The starting design is a 70-residue minibinder that lays its first strand alongside a strand of its target, a putative nickel-responsive regulator from Slackia, and rests a helix against the neighbouring surface.

Target sequence: MGQDLMRFSVAMPEDLLMDFDKLVATRGLAKNRSEVVRDLVRDALAEQSCDRPGEEVMGTLTIVFNHHTNDVREKLDSIQHDYLEQIVTSVHVHMDHELCMEVIILRGENDVVRTISNRIVGTKGVLHGNLSITSTGNNFLGLGSAGDTSGTGSHPHSHGGKPHVHVKPRSI

Starting binder: SLKADAKLPMKGGIVYTLKLDQDEQGNISTVLDIYKDRKFIKSYTPDQLNDEQREIYDFLFNLIYQLFMN

Predicted complex (target, then binder):
């Protein structure tokens, strides 16, 4: 038995719909209008939930920085060291002789994840930063799902510690 | 060509770092570095890994692959 879907209708100005269809085309060949709408709604709801203190979130922080700026790598490493518990993983790549890109996957309380992001993006030498946050549904202050505090609340003891994720290369 | 690294923080201040270089011919070389409290401890080539280190290597390699190599 598959997932139940409910339908609704949206009237849009022609120009807006044409621009939306261009966006759908850029999202990859396998996505249709309905899938992209659902993605956008999920993104908007995740941003809204990130205004709740104590809510557990996952964040993907993407930065571009000039690695020739003195001490930038050391400063970025120091910040990440200060917050190792919230760093799930990170990937760094040299884009060219001047620029590096780094993707940092964060998990923790909303305020803490935003603090880490702000410190990283605010480092001299970081040219651009974008943080995408989504809620995990857990709440460190007990404001989220009742009874789903399995690492924090009435259910002892498994930690919400750093996950071990096994990721296999995709074909194609 | 590609030069990338990926990090996996662990308990006790330990951080594994997979460093990957791919030349213009597509040849890939990798090393897995271990740090504790920001101090370098040891580096391993792929043929030196034990089973647990292999799992960490595979995770970090796949992360770089998915993001930058496909």
């Amino acid at each position: 038995m598959g997932q139940d879907l409910m339908r609704f209708s949206v009237a849009m100005p022609e120009d807006l719909l044409m621009d939306f269809d261009k966006l759908v085309a850029t999202r990859g060949l396998a996505k249709n209008r309905s899938e992209v709408v659902r993605d956008l709604v999920r993104d908007a709801l995740a941003e809204q939930s990130c205004d709740r203190p104590g809510e557990e979130v996952m964040g993907t922080l993407t930065i571009v920085f000039n690695h020739h700026t003195n001490d930038v790598r050391e400063k970025l490493d120091s910040i990440q060291h200060d917050y190792l518990e919230q760093i799930v993983t990170s990937v760094h790549v040299h884009m060219d002789h001047e620029l590096c890109m780094e993707v940092i996957i964060l998990r923790g309380e909303n305020d803490v994840v935003r603090t880490i992001s702000n410190r990283i993006v605010g480092t001299k030498g970081v040219l651009h930063g974008n943080l995408s946050i989504t809620s995990t549904g857990n709440n460190f202050l007990g404001l989220g799902s009742a009874g789903d505090t399995s690492g924090t609340g009435s259910h002892p003891h498994s930690h919400g510690g750093k996950p071990h994720v096994h990721v296999k290369p995709r074909s194609i | 060509s590609l030069k990338a690294d990926a990090k996996l923080p662990m308990k006790g201040g330990i951080v594994y770092t997979l460093k990957l270089d791919q030349d213009e011919q597509g040849n890939i070389s990798t090393v897995l570095d271990i740090y504790k409290d920001r101090k370098f401890i040891k580096s391993y080539t792929p043929d030196q890994l034990n089973d647990e280190q292999r799992e960490i290597y595979d995770f970090l390699f796949n992360l770089i692959y998915q993001l930058f190599m496909n």

Binder residues Lys3, Asp5 and Lys7 make backbone hydrogen bonds with target His94, His92 and Ser90, respectively, and Lys7 also forms a salt bridge with target Asp77. Further along, binder Pro9 sits against target Leu84 and Ile87. The binder's helix brings Phe59, Leu63, Leu67 and Phe68 onto a mostly nonpolar patch that includes target Thr89, Val91, Val93 and Met101. All structures and changes in binding described here are computed, not measured.

With lysine in place of binder Leu63, predicted binding is about the same as for the parent, meaning the best design so far. Leucine lies against target Thr89 and Val91, whereas lysine only grazes Val91. The binder shifts, and its Phe68 also loses Val91. The interface seems to tolerate this thinner packing, but the mutation is not kept.

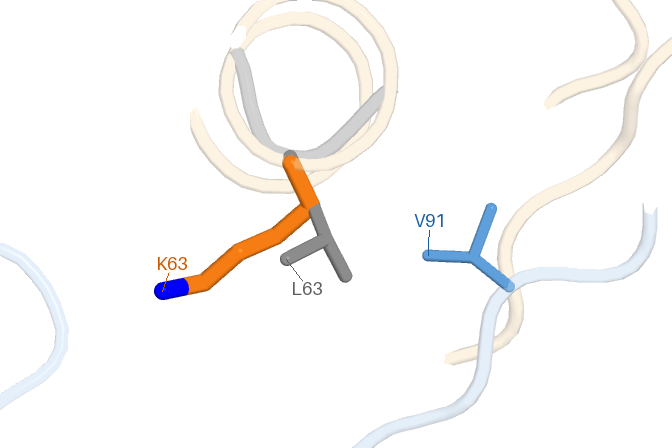
Lysine (orange) in place of binder Leu63 (gray) near target Val91 (blue), with the old binder overlaid on the new pose. Throughout, dashed lines are the polar contacts of just the one model drawn; a bond that most other predictions lack is treated as absent in the text.

In silico, serine in place of binder Leu2 should not alter affinity. This first-strand leucine only brushes target Val93, and serine has no lasting contact. As the pose adjusts, binder Asp5 gains a salt bridge to target Arg73 and binder Leu67 reaches target Val103, while binder Phe68 leaves target Val91 and Met101. These changes may cancel out, and the parent stays.

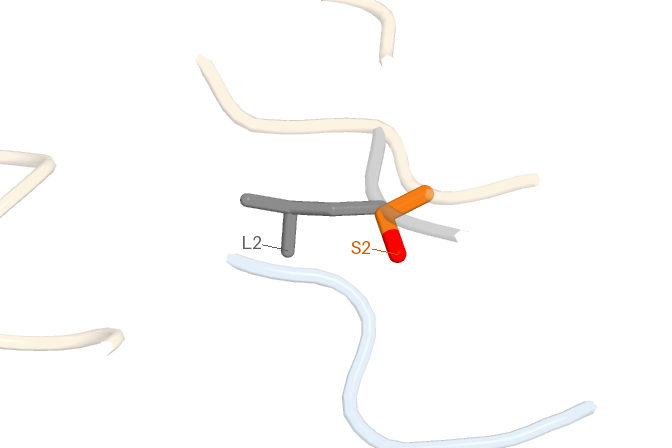
Serine in place of binder Leu2, with the old binder overlaid on the new pose and no target residue close enough to draw.

The variant with methionine in place of binder Lys3 has a predicted grip no tighter or looser than before. Despite a shift in pose, either residue lies against target His94 and hydrogen bonds to its backbone. Strand pairing uses main-chain atoms, which probably explains the indifference. Lys3 is retained.

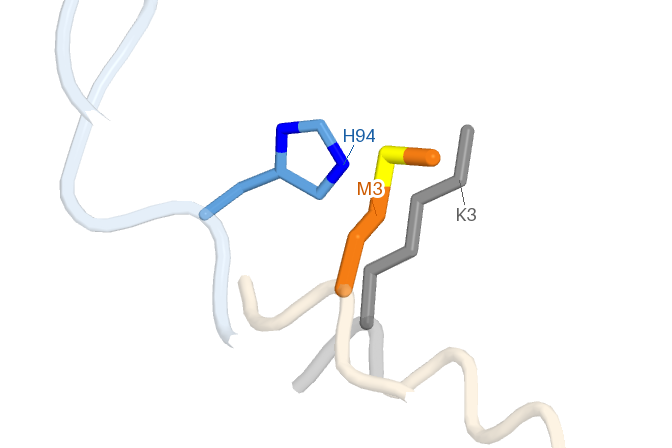
Methionine in place of binder Lys3, beside target His94.

With aspartate in place of Pro9 and isoleucine in place of Asn62, the binder is predicted to grip far worse. In the parent, Pro9 meets target Leu84 and Ile87, and Asn62, on the helix, meets target Val167. The variant cannot be placed reliably, so its contacts are unknown. A charge facing nonpolar residues is a plausible culprit, but this design cannot separate the mutations. Both are dropped.

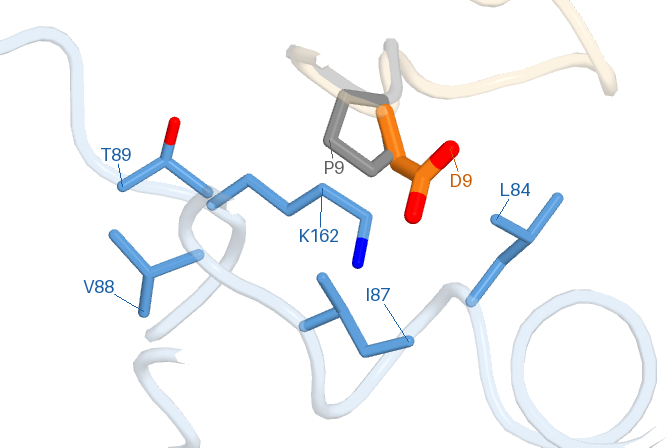
Aspartate in place of binder Pro9, overlaid on the earlier pose near target Leu84, Ile87 and Thr89.

Putting aspartate in place of binder Glu55 makes essentially no difference to predicted complex formation. The helix glutamate just reaches target His166, while the shorter aspartate, in a shifted pose, has no steady partner. That light contact looks dispensable, at least when the charge is preserved. The parent is unchanged.

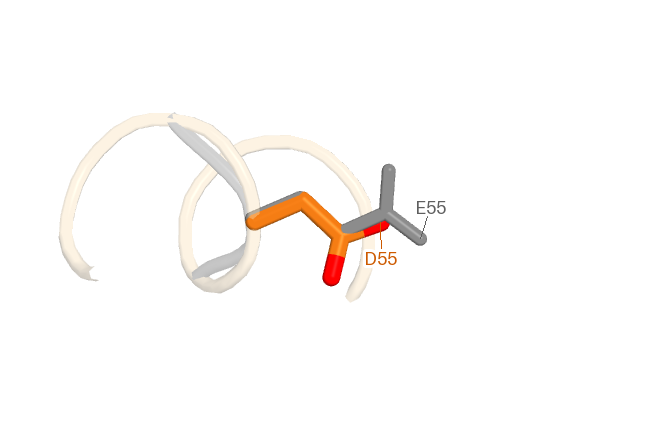
Aspartate in place of binder Glu55, with the old binder overlaid on the new pose and no target residue within drawing range.

With aspartate in place of binder Pro9 on its own, modelled binding is far weaker than for the parent. Again, no dependable pose emerges. This mutation is therefore enough for a large loss without any change at position 62, and it is discarded. A carboxylate would likely shed water next to target Leu84 and Ile87 with little in return, and proline's backbone constraint is lost too.

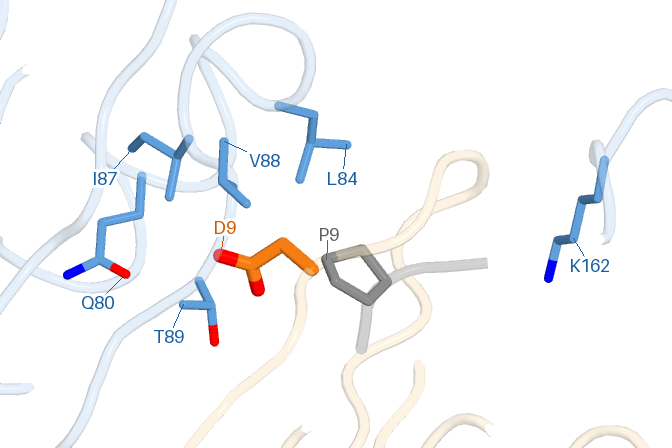
Aspartate in place of binder Pro9, with target Gln80, Leu84 and Ile87 among the surrounding residues.

Lysine in place of binder Asp5, together with methionine in place of Pro9, should lower affinity in silico. The parent's Asp5 pairs with the backbone of target His92, and its Pro9 covers target Leu84 and Ile87, but the variant's placement is uncertain. Perhaps position 9 needs proline's shape as well as its nonpolar character, or perhaps the lysine is unwelcome near target Arg73. Neither mutation is isolated here, and neither is kept.

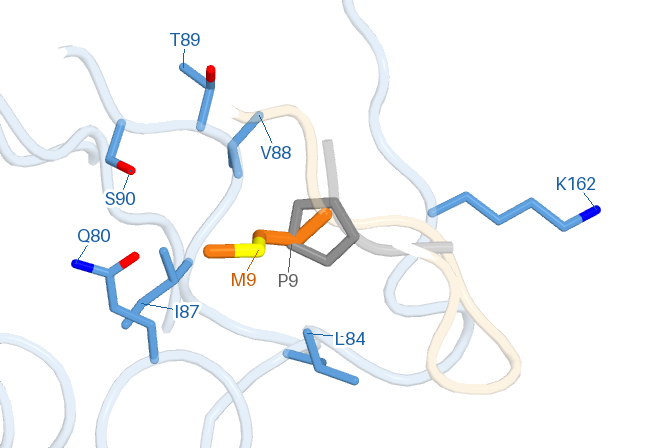
Methionine in place of binder Pro9, near target Leu84, Ile87 and Ser90.

With asparagine in place of Lys3 and isoleucine in place of Ala4, the binder's computed grip is no tighter or looser than before. Position 3 keeps its backbone bond and packing with target His94, and position 4 still meets target Val93. The pose moves, bringing binder Leu67 to target Val103 and taking binder Val15 off target Leu84. This end of the strand appears permissive, and the parent stands.

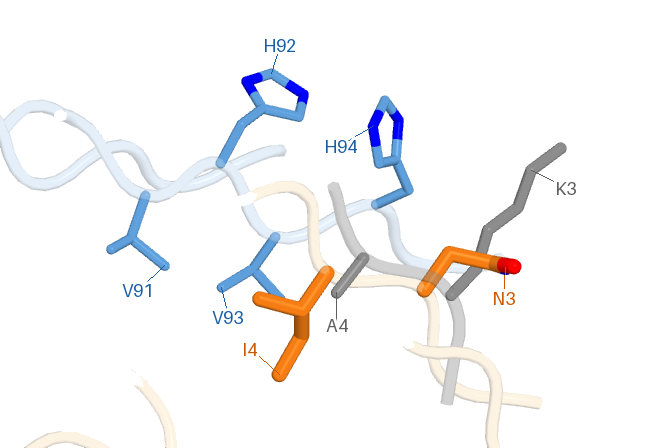
Asparagine and isoleucine in place of binder Lys3 and Ala4, alongside target Val91 through His94.

With leucine in place of Glu55, the binder is expected to grip worse. Glutamate only skims target His166, and the leucine variant has no trustworthy pose, so contacts do not explain the loss. Since aspartate is tolerated, this helix position may prefer an acidic or at least polar residue. Glu55 stays.

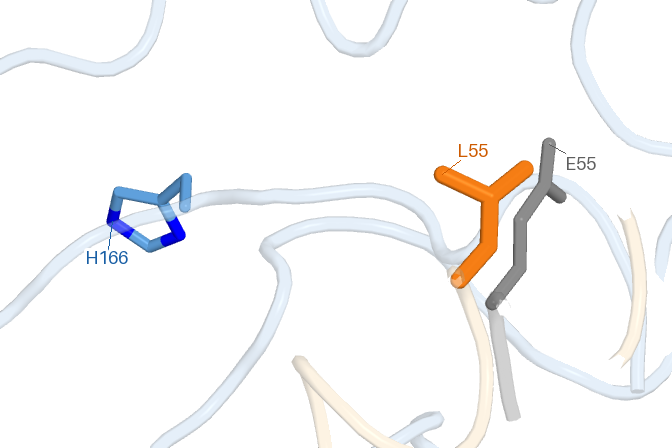
Leucine in place of binder Glu55, near target His166.

Asparagine in place of binder Gln66 leaves predicted complex formation about where it was. Neither amide makes a lasting contact with the target from this helix position. Binder Lys7 is no longer close to the like charge of target Arg73, but that brings no evident benefit, and the mutation is set aside.

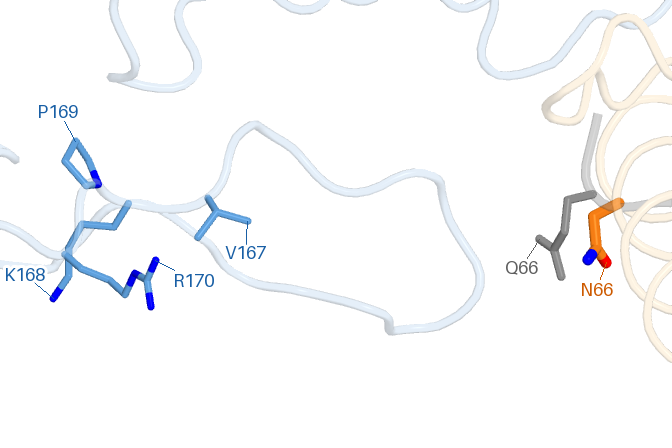
Asparagine in place of binder Gln66, with target Val167 through Arg170.

With tyrosine in place of binder Leu67, predicted binding is stronger than for the parent. From the helix, leucine reaches only target Val91, whereas tyrosine spans Val91 and Val103. The pose shifts, and binder Asp5 adds a hydrogen bond to target His92. Leucine reaches Val103 in earlier designs without a net gain, so the advantage may lie in how fully the broad ring covers these valines, or in the adjusted strand contact. This design becomes the parent.

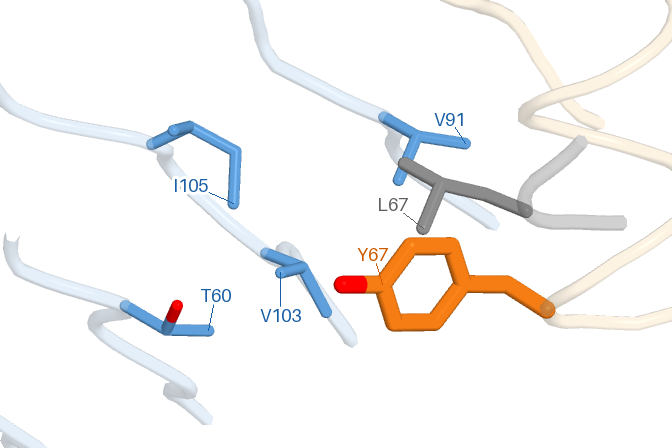
Tyrosine in place of binder Leu67, among target Thr60, Val91, Val103 and Ile105.

In silico, glutamine in place of binder Thr17 should raise affinity. Neither residue, on the second strand, touches the target steadily. The binder resettles and its Phe68 gains contact with target His92, so the effect may be indirect, though the contacts do not show how it arises. Gln17 is carried forward with Tyr67.

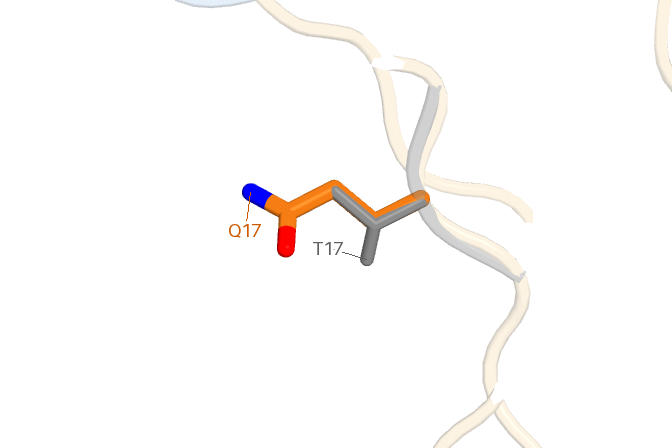
Glutamine in place of binder Thr17, with the old binder overlaid on the new pose and no target residue near enough to show.

The variant with arginine in place of binder Met10 and threonine in place of Phe68 has a tighter predicted grip than its parent. Position 10, on the first strand, has no steady target contact before or after. Phe68 touches target Val91, His92, Val93 and Met101, while the smaller threonine keeps only Val93, and binder Tyr67 now reaches Met101. Removing one ring may give its neighbour room, although the arginine could also contribute. Both mutations join the parent.

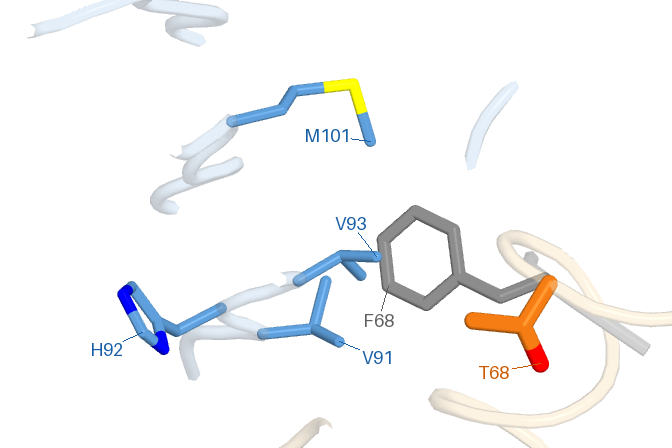
Threonine in place of binder Phe68, with target Val91, His92, Val93 and Met101.

With tyrosine in place of Gln66 and leucine in place of Tyr67, the binder is modelled to grip far worse. The new Tyr66 finds no steady partner, the pose shifts, and Leu67 holds target Val91 but gives up Met101 and Val103. Losing the ring at position 67 is the likely cause, especially with Phe68 no longer there to cover Met101, though a cost from Tyr66 cannot be excluded. The parent is retained.

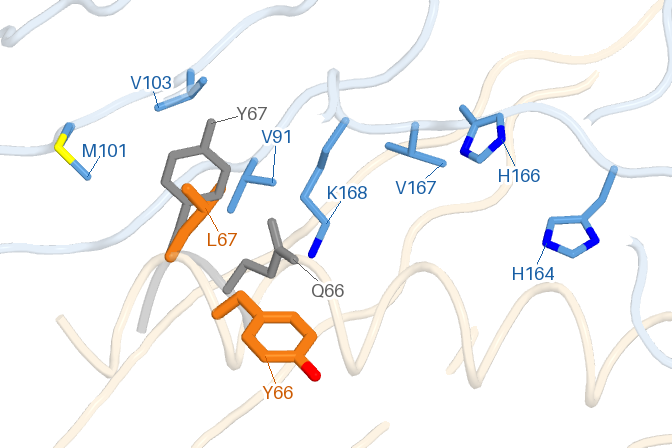
Tyrosine and leucine in place of binder Gln66 and Tyr67, with target residues including Val91, Met101, Val103 and Val167.

Glycine in place of binder Asn62 has no appreciable consequence for predicted complex formation. In the parent, this helix asparagine only brushes target Val167, Lys168 and Arg170, and glycine keeps no steady contact. Those loop contacts probably contribute little. The mutation is not adopted.

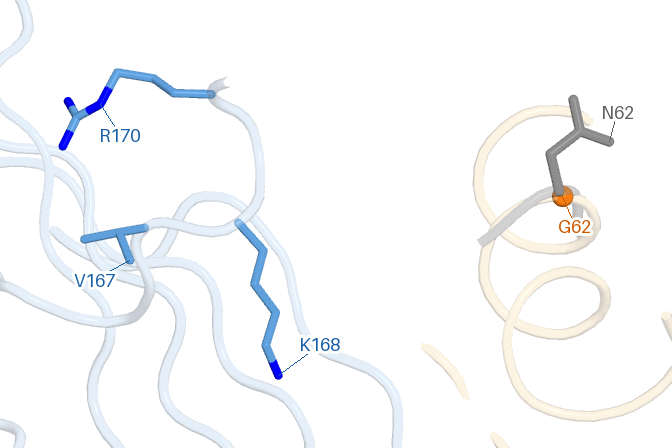
Glycine in place of binder Asn62, near target Val167, Lys168 and Arg170.

The best design overall carries Arg10, Gln17, Tyr67 and Thr68. It is predicted to bind far better than the starting design, and its interface is modelled with confidence.

Final binder: SLKADAKLPRKGGIVYQLKLDQDEQGNISTVLDIYKDRKFIKSYTPDQLNDEQREIYDFLFNLIYQYTMN

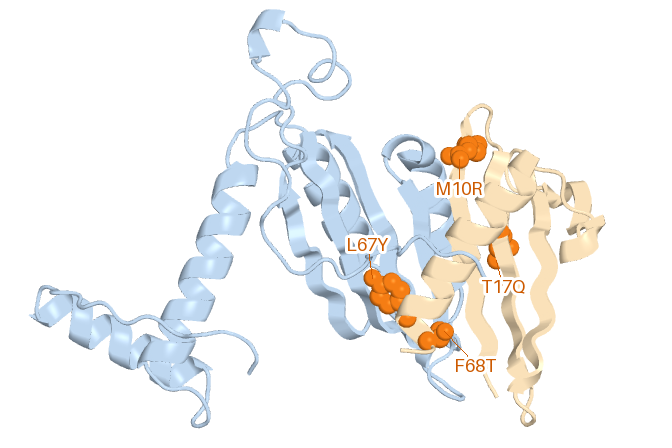
The whole final complex, with the target pale blue, the binder pale orange and side chains that differ from the start as orange spheres.

For this target, the predictions favor a binder strand that pairs through positions 3, 5 and 7 with target His94, His92 and Ser90, with Lys7 bridging to target Asp77. Binder positions 3 and 4 accept other side chains, while proline is the best residue tried at position 9, against target Leu84 and Ile87.

On the binder's helix, they favor an aromatic tyrosine at 67 covering target Val91, Met101 and Val103. A small threonine at 68 is compatible with this, though tested only together with Arg10, and glutamine at 17 helps without direct contact. Binder Phe59 and Leu63 complete the packing around target Thr89, although position 63 tolerates lysine. The things to avoid are aspartate at 9, leucine in place of the acid at 55, and moving the tyrosine from 67 to 66.